# Nanobody variants against bacterial large ribosomal subunit protein bL21

Target, bL21: MYAVFQSGGKQHRVSEGQTIRLEKLDIATGETVEFDQVLMVANGDDIKIGAPVVEGVKIKAEVVAHGRGEKIKIVKFRRRKHSRKQQGHRQWFTDVKITGIA

Starting nanobody, numbered sequentially along the chain: QVQLQESGGGLVQPGGSLRLSCAASGFTFDDYNMSWVRQAPGEGREWVSSIQNRIHAKYYADSVKGRFTIARDNVKNTLYLLMDSLKSDDTAVYYCARGRYGRRGEFDSWGQGTQVTVSS

All structures and binding outcomes described here are computed predictions, not measurements.

## Trial 1: K58R

Q: The starting nanobody is the first template, the best design so far. What happens when its CDR2 residue Lys58 becomes arginine?

A: Predicted binding is greatly reduced. Lys58 hydrogen-bonds backbone to backbone with target Glu34, rests against Glu34 and Asp36, and forms a salt bridge with Asp36. With arginine, no reliable binding pose emerges. The charge is retained, so the broader guanidinium group may simply fit poorly.

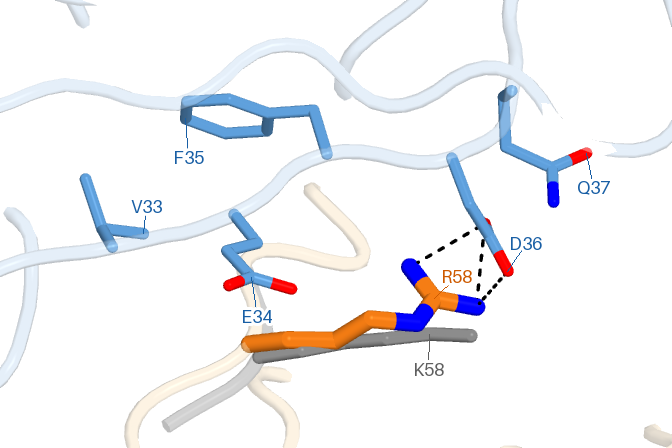
K58R near target Glu34, Phe35 and Asp36, with the old side chain gray, the new one orange and target residues blue. These views use one predicted model apiece and draw its polar contacts as dashes; the text follows the consensus of the predictions, so the two can differ.

## Trial 2: K58Q

Q: How does glutamine compare with the binder's Lys58?

A: It scores far below the template, and its placement on the target is uncertain. Glutamine can hydrogen-bond but is neutral, so losing the salt bridge to target Asp36 probably contributes.

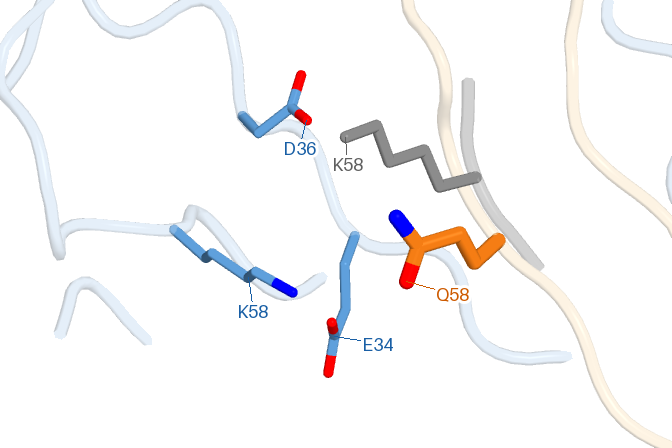
K58Q with the target's Glu34, Asp36 and its own Lys58.

## Trial 3: K58A

Q: What follows from changing binder Lys58 to alanine?

A: The mutation is expected to reduce affinity sharply, and the complex cannot be modelled reliably. A methyl group presumably replaces neither lysine's charge nor its contact with target Glu34 and Asp36. Lys58 stays.

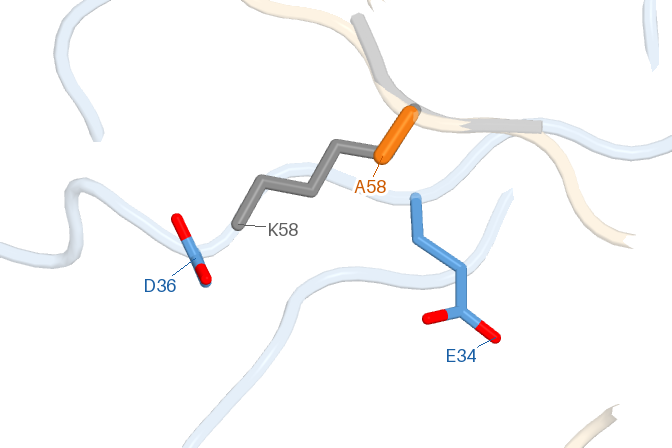
K58A overlaid on the template's pose, beside target Glu34 and Asp36.

## Trial 4: R103Y

Q: In CDR3, what is the effect of replacing Arg103 with tyrosine?

A: Predicted binding is reduced. Arg103 only grazes target Glu31, and the variant has no dependable pose, so contacts explain little. Arginine may offer longer-range attraction to this acidic surface.

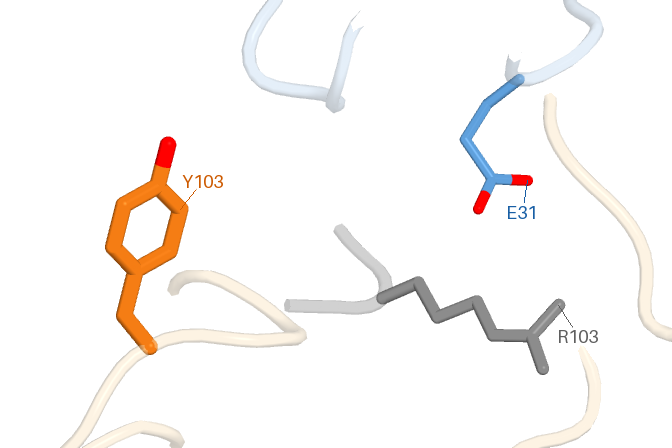
R103Y overlaid on the template's pose, near target Glu31.

## Trial 5: I55L

Q: Does exchanging CDR2 Ile55 for its isomer leucine matter?

A: Yes, predicted binding is improved. The backbone hydrogen bond to target Ser7 persists, and Leu55 adds contact with target Glu23, although binder Tyr101 loses contact with target Asp26. Branching one carbon farther from the backbone seems to suit this site. I55L joins the template.

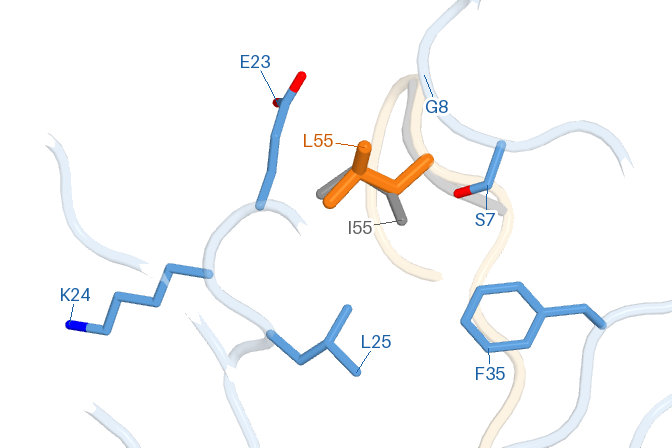
I55L among target Ser7, Glu23, Leu25 and Phe35.

## Trial 6: L55V

Q: How does the binder fare with valine in place of Leu55?

A: Predicted binding is essentially unchanged. Val55 keeps the bond to target Ser7 and leans on Leu25 instead of Glu23, while binder Lys58 loses its packing against target Glu34. These changes appear to balance, and the template keeps leucine.

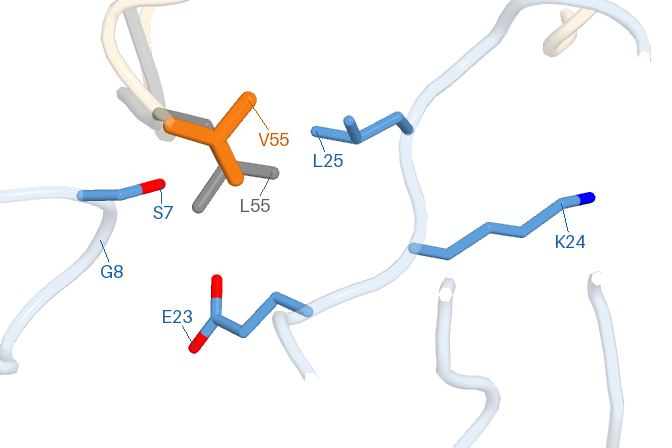
L55V with target Ser7, Glu23 and Leu25.

## Trial 7: K58A

Q: With Leu55 in the template, what does alanine do at binder position 58?

A: It again scores far below the template, with no trustworthy pose. Leu55 apparently cannot compensate for removing the lysine side chain from target Glu34 and Asp36.

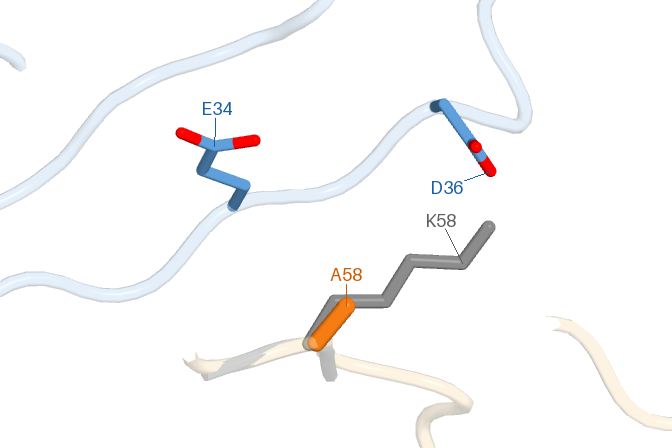
K58A superimposed on the template's pose, with target Glu34 and Asp36.

## Trial 8: Q52E

Q: What happens when CDR2 Gln52 becomes the similarly shaped glutamate?

A: Predicted binding is greatly reduced. Gln52 hydrogen-bonds to the backbone of target Lys24 and Asp26 and lies against Leu25 and Asp26. The variant cannot be placed with confidence. Glutamate lacks the amide's hydrogen-bond donor and would bring negative charge near Asp26, and either could account for the loss.

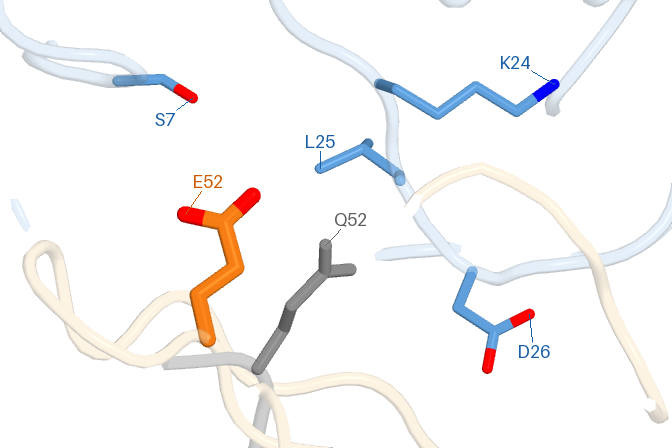
Q52E beside target Lys24, Leu25 and Asp26.

## Trial 9: L55H

Q: How does histidine compare with the binder's Leu55?

A: It is expected to reduce affinity substantially. His55 hydrogen-bonds to target Ser7 and the Glu23 backbone, and touches Glu23 and Leu25. However, binder Gln52 loses its bonds to the backbone of target Lys24 and Asp26. Accommodating the ring seems to cost more at Gln52 than it gains locally.

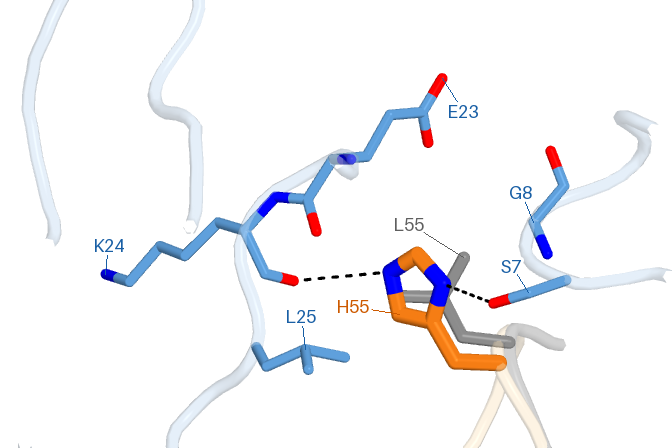
L55H with target Ser7, Glu23, Lys24 and Leu25.

## Trial 10: L55R

Q: What results from changing binder Leu55 to arginine?

A: The variant scores far below the template and has no reliable pose. Arginine could in principle pair with target Glu23, but its long, charged side chain probably fits badly where leucine sits beside Ser7 and Glu23.

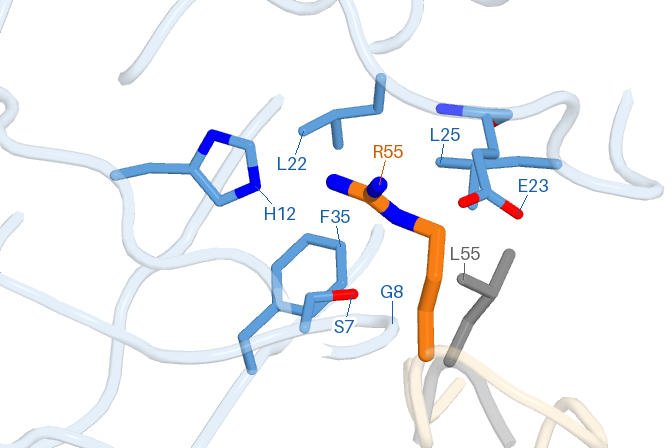
L55R overlaid on the template's pose, among target Ser7, His12, Glu23 and Leu25.

## Trial 11: N53I

Q: What is the effect of replacing polar Asn53 in CDR2 with isoleucine?

A: Predicted binding is greatly improved. Neither residue makes lasting contact with the target, so direct contacts do not explain the gain. Elsewhere, the backbone of binder Gly102 gains a hydrogen bond to target Asp26, which suggests that isoleucine helps arrange the binding loops. N53I joins I55L in the template.

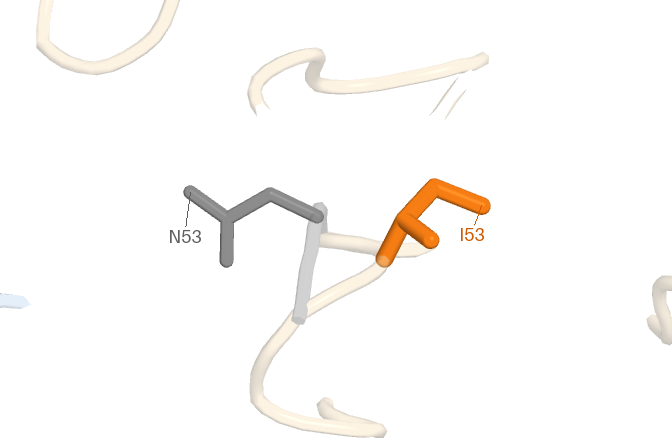
N53I, with no target residue near enough to be drawn.

## Trial 12: N33T

Q: In CDR1, how does threonine compare with Asn33?

A: It is expected to enhance affinity. Asn33 hydrogen-bonds to target Asp26 in the starting design but only brushes it in the current template. Thr33 makes a hydrogen bond there, perhaps because its hydroxyl is better placed to meet the carboxylate. N33T is carried forward.

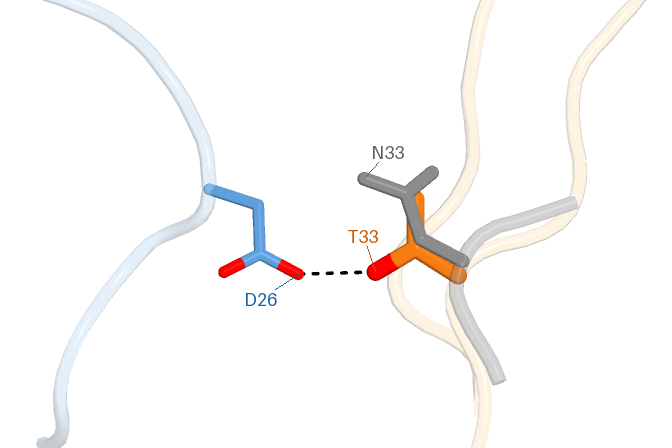
N33T beside target Asp26.

## Trial 13: R54Y

Q: What happens when CDR2 Arg54 becomes tyrosine?

A: Predicted binding is sharply reduced. Arg54 forms a salt bridge with target Glu23, whereas the variant finds no convincing pose. Neutral tyrosine cannot supply that charge pairing, which is a likely cause.

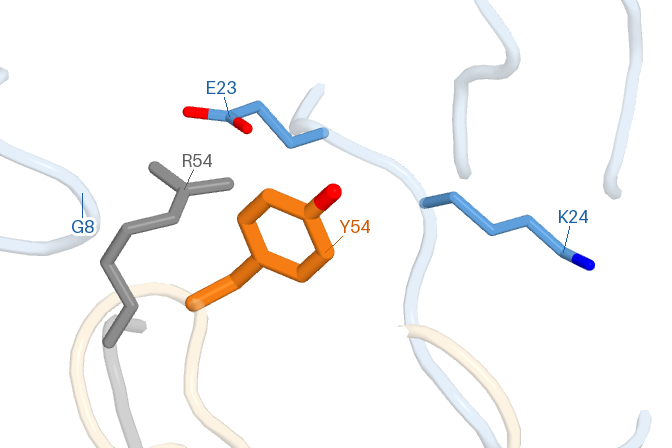
R54Y overlaid on the template's pose, near target Gly8, Glu23 and Lys24.

## Trial 14: L55R

Q: With Thr33 and Ile53 now in the binder, how does arginine fare at position 55?

A: Once more it scores far below the template. Leucine's contacts with target Ser7 and Glu23 give way to an uncertain complex. The same result in two templates suggests a local mismatch of size or charge.

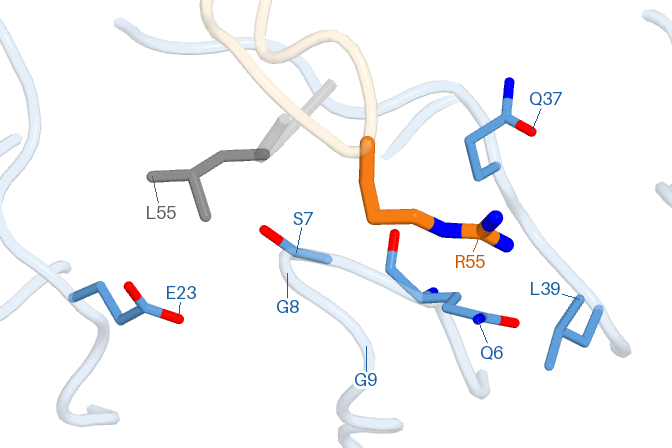
L55R superimposed on the template's pose, among target Ser7, Gly8, Glu23 and Gln37.

## Trial 15: R103I

Q: What does isoleucine do in place of CDR3 Arg103?

A: It is expected to reduce affinity. Both residues make only marginal contact with target Asp26, leaving the difference unexplained. Isoleucine and tyrosine both remove a positive charge, consistent with an electrostatic role for Arg103.

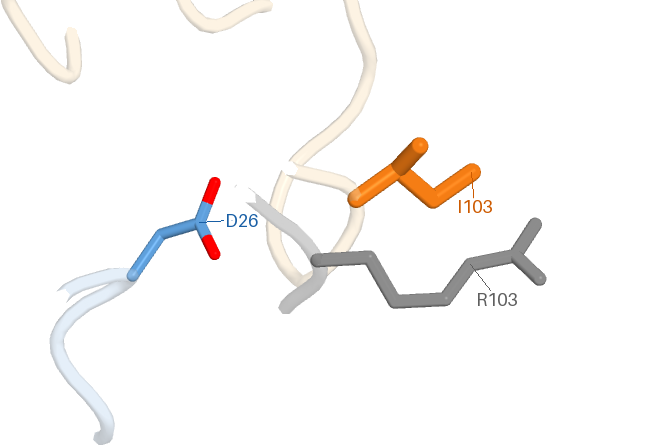
R103I near target Asp26.

## Trial 16: K58T

Q: How does the binder respond to threonine in place of Lys58?

A: Predicted binding is reduced. Thr58 keeps the backbone pairing with target Glu34 and adds a hydrogen bond to that backbone, but the Asp36 salt bridge and the packing against both residues disappear. The new bond may soften the loss relative to earlier mutations here, though the template also differs.

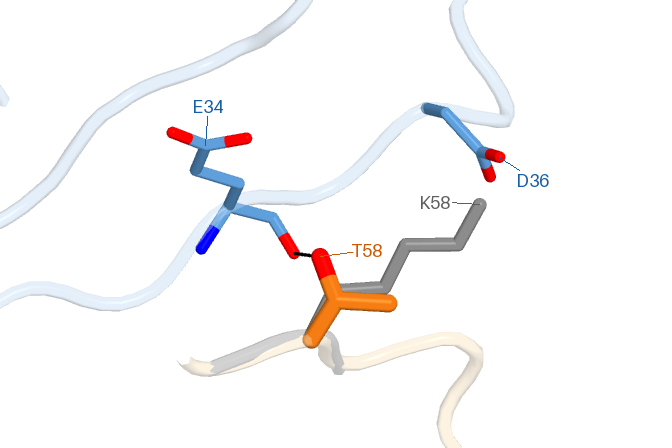
K58T beside target Glu34 and Asp36.

## Trial 17: L55F

Q: What is the effect of changing binder Leu55 to phenylalanine?

A: The variant scores far below the template. Phe55 keeps the backbone bond to target Ser7 and touches Gly8 and Leu25 as well as Glu23, so the contacts alone do not explain the drop. Together with histidine and arginine, it suggests that this site tolerates bulk poorly.

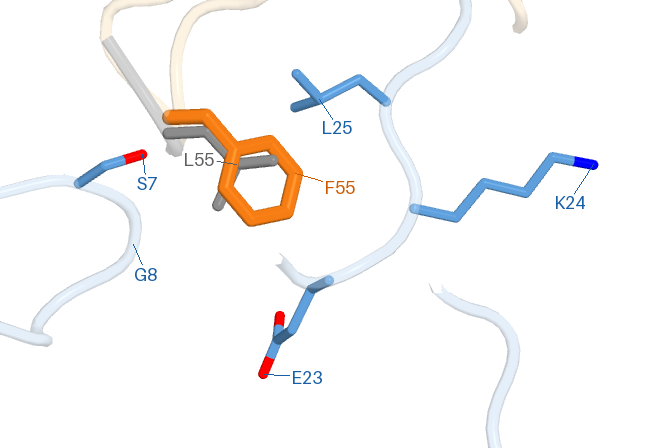
L55F among target Ser7, Gly8, Glu23 and Leu25.

## The design with N33T, N53I and I55L

The best design carries these three mutations, scores far above the starting nanobody and has a confidently predicted interface.

Final sequence: QVQLQESGGGLVQPGGSLRLSCAASGFTFDDYTMSWVRQAPGEGREWVSSIQIRLHAKYYADSVKGRFTIARDNVKNTLYLLMDSLKSDDTAVYYCARGRYGRRGEFDSWGQGTQVTVSS

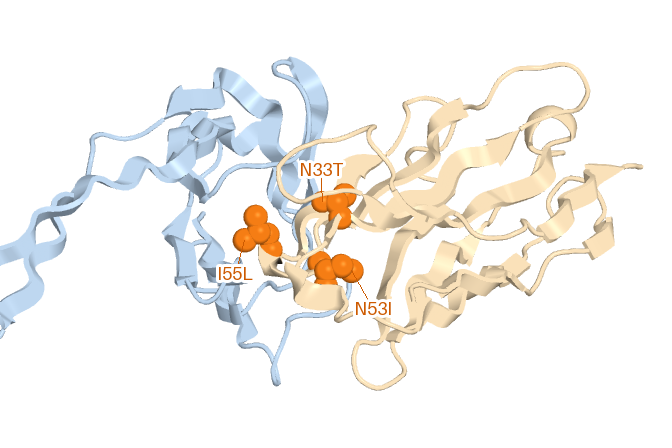
The final complex, with the target pale blue, the binder pale orange and the side chains changed by N33T, N53I and I55L as orange spheres.

## What bL21 wants from a binder

The predictions favor a binder that meets this acidic surface mainly through CDR2. They favor lysine at position 58, pairing with the strand backbone at target Glu34 and with the charge of Asp36, and arginine at 54, opposite target Glu23. Binder His56, Ala57, Tyr59 and Tyr60 add packing along target Val33 to Gln37.

Around target Asp26, neutral hydrogen-bond donors are preferred: the binder's Gln52 amide, Thr33 hydroxyl and Gly102 backbone. Binder position 55 does best with a compact aliphatic side chain, leucine or valine. Isoleucine at 53 and arginine at 103 are also favored, despite little or no direct contact.

The predictions argue against rings or arginine at 55, negative charge at 52, and removing the positive charge at 54, 58 or 103. Charge alone appears insufficient, since even arginine is a poor substitute for Lys58.